User: How does a binder grip a site made largely of loops, where greasy side chains sit among charged ones? My target is a DinB family protein, and I start from a 73-residue minibinder.

Target: MEADYFGQLARYNRWANARLYGAVAALPDEAYRRPIGLYFGSLHGTLNHLLGVDRLWLKRLTGEGEHPDRLDAIVHDNLHDLAQARVVEDERIIAVVSGYDASTLSRRHTYHTTSGQPQEQVLADILLHFFNHQTHHRSQAHTGLSIVTGAEPPSLDLLAFQRGAPAPDLSNLPD

Starting binder: MKLEDLTPEQAEELRYLIQQAIEKARAKQGFLNYAQQREILEEVIREFFGIDSLTEKEISIAIWIFFEDNHGF

Expert: It has to cover nonpolar surface while giving polar groups partners. Target loops present Y39 and F40, the D69-R70-L71-D72 stretch, and T114 and S115, while helices supply L56, R60 and H129. All structures and outcomes here are computed predictions, not measurements.

User: In the first round, how does the binder swap W64M rank against the start?

Expert: Above it in predicted binding, so it becomes the running best. In helix 3, tryptophan touches target L56, D69, R70, L71 and T114 and hydrogen-bonds to the D69 backbone. Methionine touches only D69 and R70, but binder I65 now reaches target T114. A slimmer side chain may let its neighbours settle.

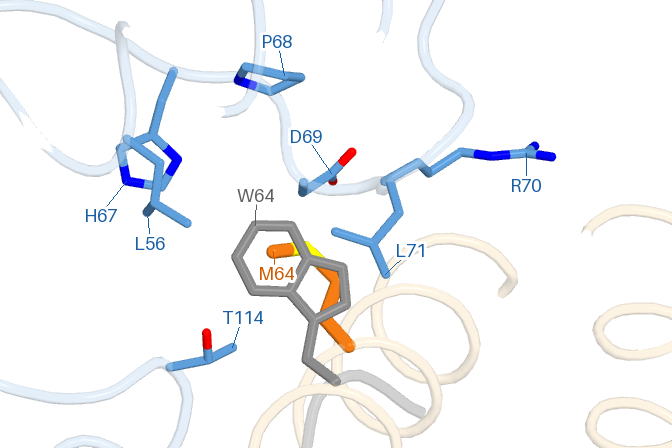
W64M, with the old side chain gray, the new one orange, and target residues including D69, R70 and L71 blue. In every panel, a dashed line is a polar contact in that particular model; the text follows the consensus of the predictions, so the two can differ.

User: Do F31W, I65L and E68Q together enhance binding?

Expert: No, they reduce predicted binding. Binder E68 forms a salt bridge with target R60 and hydrogen-bonds to T114, whereas neutral Q68 holds nothing steadily. L65 loses target T114, W31 adds target G37, and the binder shifts. The lost charge is a plausible cause, though not isolated.

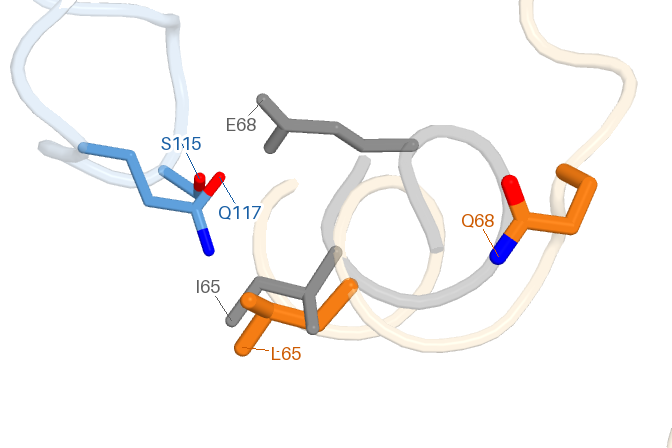
E68Q and I65L near target S115 and Q117, with the old binder laid onto the new pose.

User: True or false: F31Y, E68D and F73Y would cost some binding.

Expert: True, the prediction is a loss. Y31 hydrogen-bonds to the target backbone and Y73 to target H49 and H133, but the binder moves, and D68 rests against target L71 without glutamate's salt bridge. New hydrogen bonds apparently need not repay a displaced interface.

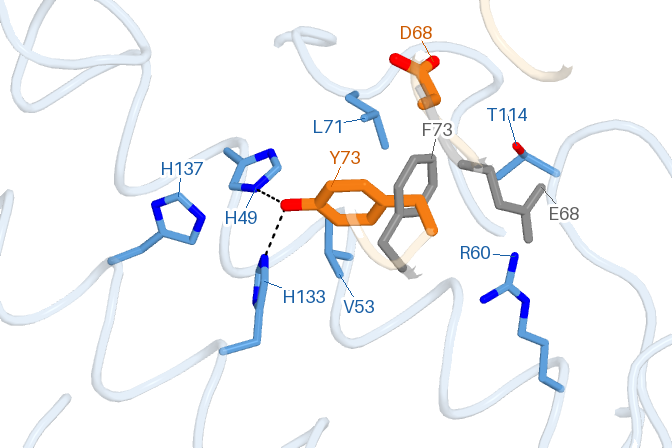
F73Y and E68D with target H49, R60, L71 and H133.

User: How would you describe the impact of Q37E, F67L and F73S?

Expert: Most likely negative, as modelled. E37 and L67 keep their respective target partners, Y39 and L71. At the binder's tip, serine gives up phenylalanine's contact with target L56, so reduced nonpolar burial may contribute.

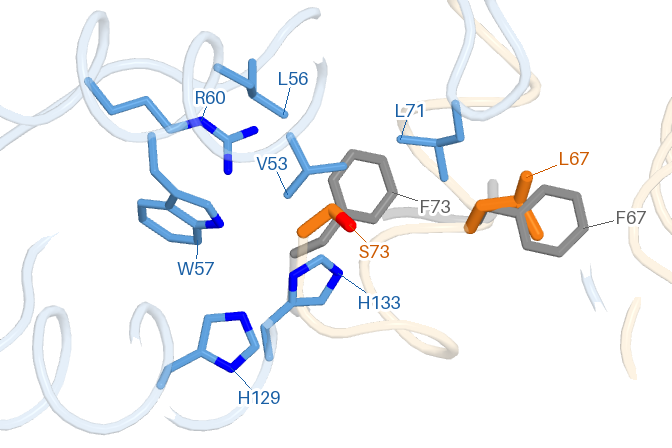
F73S and F67L with target L56, R60 and L71.

User: With S60N, F66W and E68D, would the complex be more or less stable?

Expert: More stable, by prediction, and all three join the running best. Binder S60 only grazes target D69 and R70, while asparagine lies against both and hydrogen-bonds to D69. This time D68 keeps the links to target R60 and T114. Position 66 makes no lasting contact either way. No swap can take sole credit.

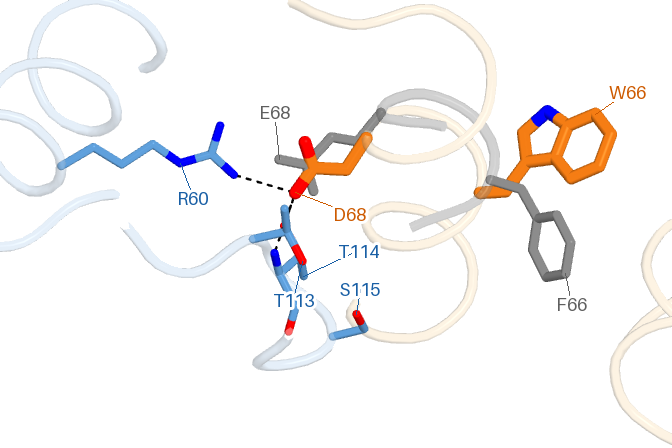
E68D and F66W with target R60, T113, T114 and S115.

User: Should I expect I65Y to leave binding intact, or change it?

Expert: Expect a change for the worse. Isoleucine sits against target T114 and S115, whereas tyrosine leaves T114 and reaches Q117. Binder D68 also packs less against T114, suggesting that the ring is too bulky for this loop.

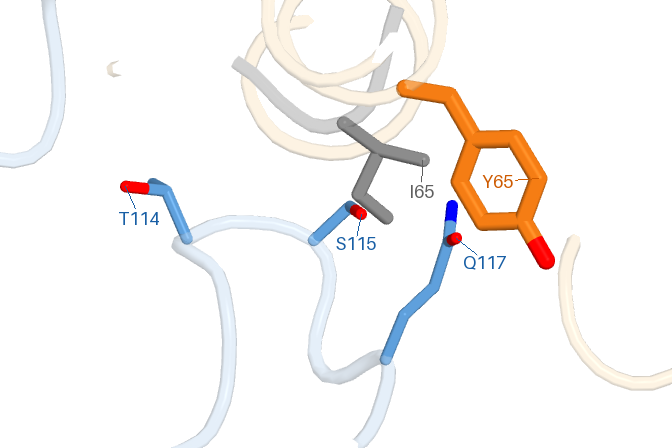
I65Y with target T114, S115 and Q117.

User: Where does a variant with Y34R, Q37M and D68V rank?

Expert: Far below the running best in predicted binding. The swaps remove the helix 2 tyrosine lying across target Y39, F40, L71 and D72, glutamine's hydrogen bond to Y39, and the salt bridge to target R60. The binder cannot be placed reliably, so its new contacts are unknown.

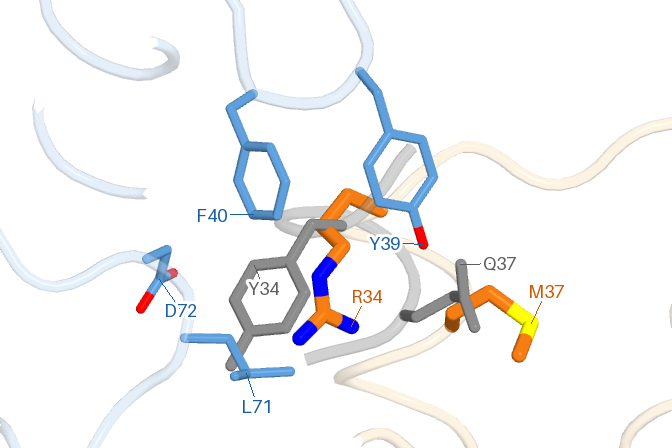
Y34R and Q37M with target Y39, F40, L71 and D72.

User: Does combining N60S, D68E and F73E improve binding?

Expert: No, computed binding falls. S60 loses the hydrogen bond to target D69, while E68 keeps its salt bridge. F73 touches target L56, R60 and L71, but E73 retains only L71. A carboxylate probably suits that greasy patch poorly.

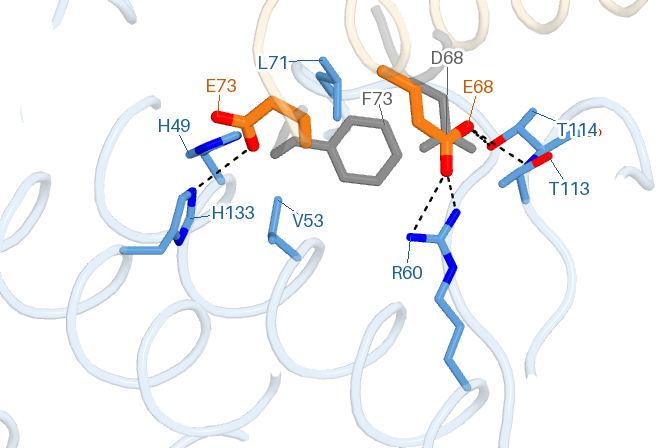
F73E and D68E with target V53, R60, L71 and T114.

User: True or false: L32E, R38K and E56N would weaken binding.

Expert: True, as predicted. Binder positions 32 and 56 are marginal contacts at most. K38 trades arginine's packing against target R70 for a salt bridge with D72, and binder N60 lets go of target D69. Those losses may outweigh the new charge pair.

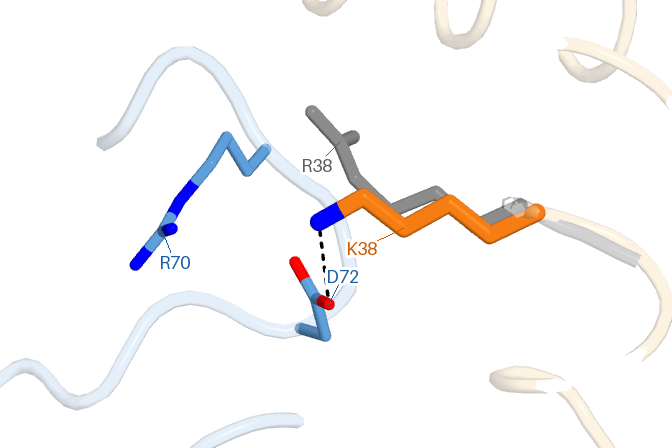
R38K with target R70 and D72.

User: What impact do F31Y, I61F and I65V have?

Expert: Most likely a positive one on predicted binding, and they are carried forward. F61 rests on target T114, which isoleucine only brushes. V65 keeps target T114 and S115, while Y31 eases away from target Y39. Better coverage of T114 could explain the gain, but the swaps are not separated.

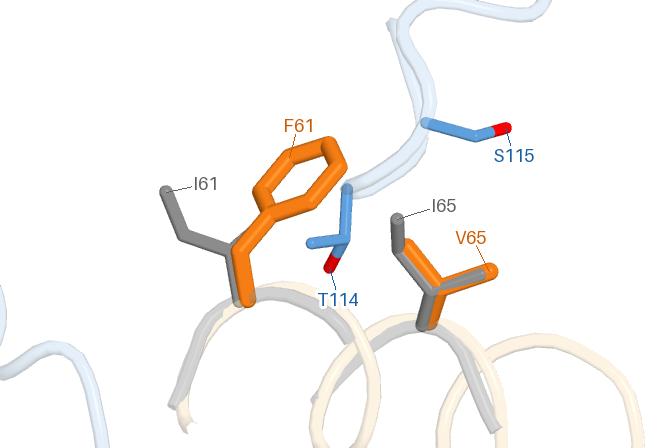
I65V and I61F with target T114 and S115.

User: Would F73L make the complex more or less stable?

Expert: About equally stable in the prediction, so F73 stays. Leucine loses target V53, W57 and R60 but keeps L56, L71 and the backbone hydrogen bond to H129. A smaller hydrophobic side chain seems sufficient.

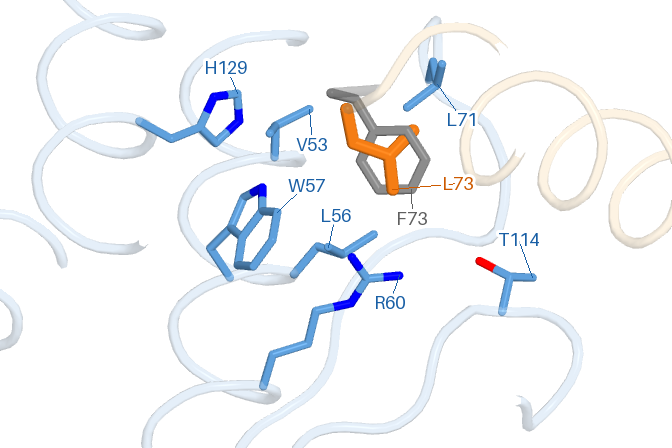
F73L with target V53, L56, L71 and H129.

User: Would E56P, K57M and F73L leave binding intact, or change it?

Expert: They change predicted binding greatly, for the worse. Binder positions 56 and 57 lose faint contacts with target R70 and D69, and binder N60 switches to the D69 backbone. Since F73L alone changes little, the other swaps are the likelier cause. Proline may disturb helix 3, or lysine's charge may matter near D69.

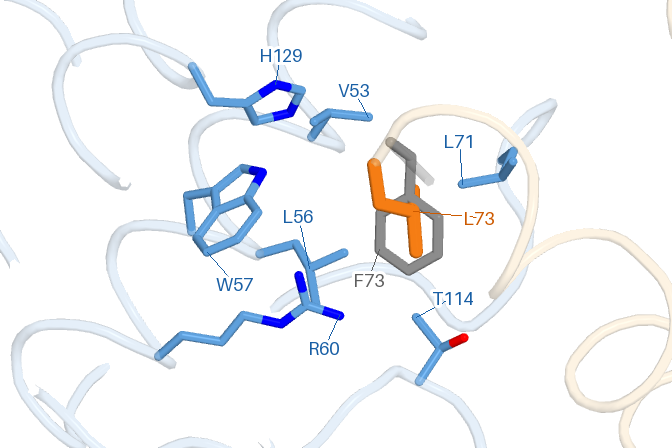
F73L with target L56, W57, R60 and L71.

User: How does N60L rank against the running best?

Expert: Far below it in modelled binding. Leucine still touches target D69 but cannot hydrogen-bond through its side chain, and it loses R70. Binder M64 also slips off target R70 and L71. This lone swap suggests that the charged loop prefers a polar neighbour here.

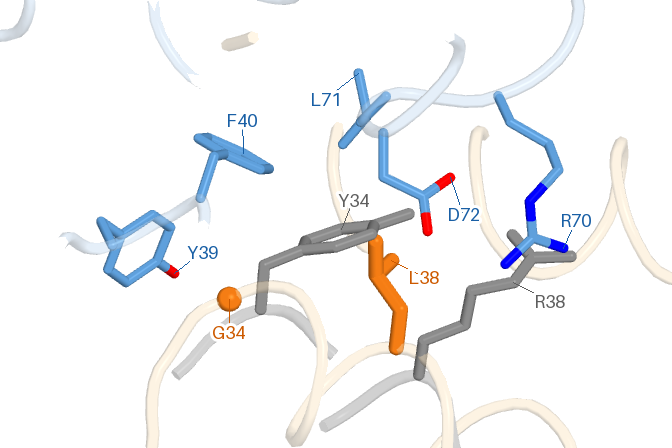
Y34G and R38L with target Y39, F40, R70 and L71.

User: And is N60L the round that follows the proline variant?

Expert: No, a round with Y34G, R38L and F61T comes between them, and it too ranks far below the running best in predicted binding. It removes the ring against target Y39 and F40, the arginine against R70, and the phenyl group against T114. No dependable arrangement emerges to separate their effects. Neither it nor N60L is kept.

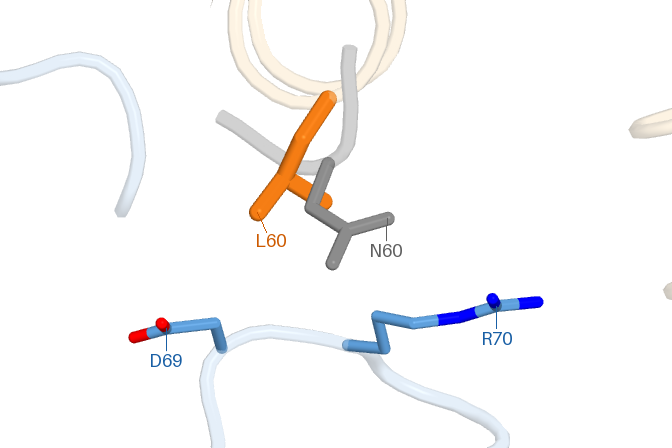
N60L with target D69 and R70.

User: True or false: Y34H, Q37F and M64N would cost binding.

Expert: True, and the predicted loss is large. H34 keeps tyrosine's target partners, but F37 cannot hydrogen-bond to target Y39. N64 trades methionine's packing along target D69 to L71 for a bond to the D69 backbone and contact with T114. Binder N60 loses its packing too, so the damage may be shared.

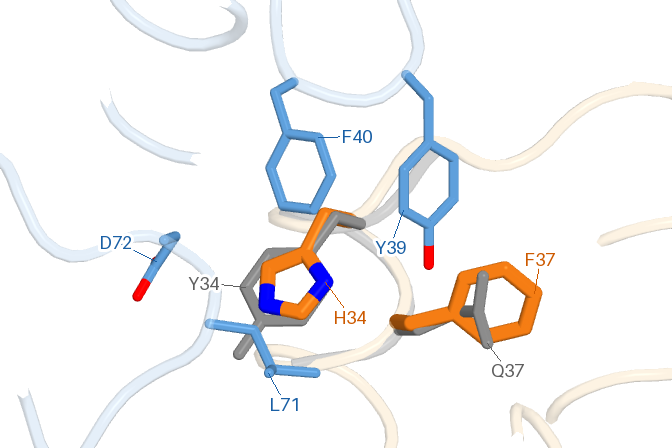
Y34H and Q37F with target Y39, F40, L71 and D72.

User: How would you describe the effect of R38I?

Expert: Most likely negative for predicted binding. Arginine lies against target R70 despite their like charges, while isoleucine finds no steady partner. As in the lysine variant, binder N60 loses target D69, hinting that arginine helps seat this loop.

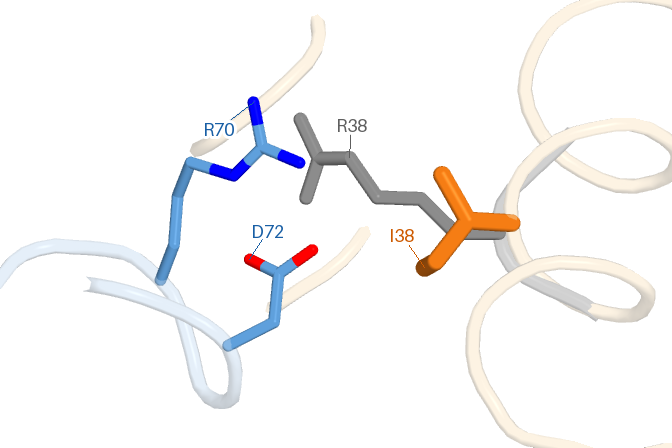
R38I with target R70 and D72.

User: Is the complex more or less stable with L32M, Y34W and F61H?

Expert: Less stable, as computed. W34 keeps tyrosine's contacts and adds a hydrogen bond to target D72, H61 still meets target T114, and position 32 stays peripheral. The contacts do not explain this result.

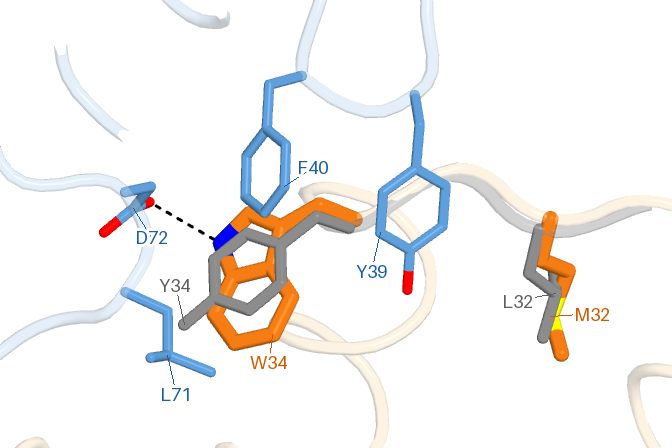
Y34W and L32M with target Y39, F40, L71 and D72.

User: Which design is best overall?

Expert: The one carrying F31Y, S60N, I61F, W64M, I65V, F66W and E68D. It is predicted to bind far better than the start, with a confidently modelled interface.

Final binder: MKLEDLTPEQAEELRYLIQQAIEKARAKQGYLNYAQQREILEEVIREFFGIDSLTEKEINFAIMVWFDDNHGF

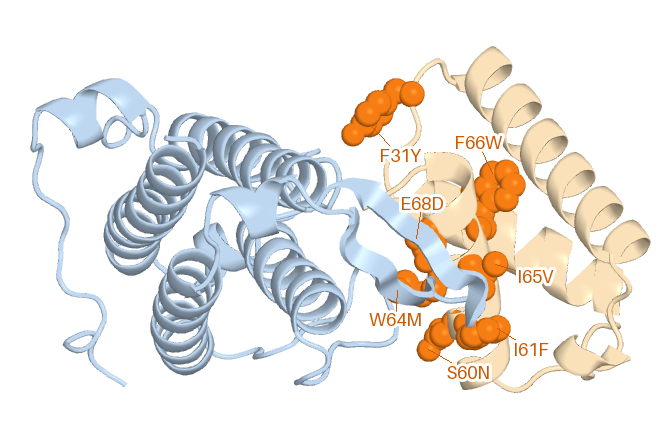
The whole final complex, with the target pale blue, the binder pale orange, and side chains that differ from the start as orange spheres.

User: What does this target want from a binder?

Expert: On helix 2, the predictions favor Y34 across target Y39, F40, L71 and D72, Q37 hydrogen-bonding to Y39, and R38 against R70. On helix 3, they favor polar N60 at target D69, flexible M64 along that loop, nonpolar F61 and V65 at target T114, F67 at target L71, and an acid at 68 facing target R60. Binder position 73 does best with a hydrophobic side chain, either phenylalanine or leucine.

Single swaps argue against isoleucine at binder position 38, leucine at 60, tryptophan at 64 and tyrosine at 65. Grouped swaps argue, less directly, against replacing Y34, neutralizing 68, pairing P56 with M57, or making 73 polar.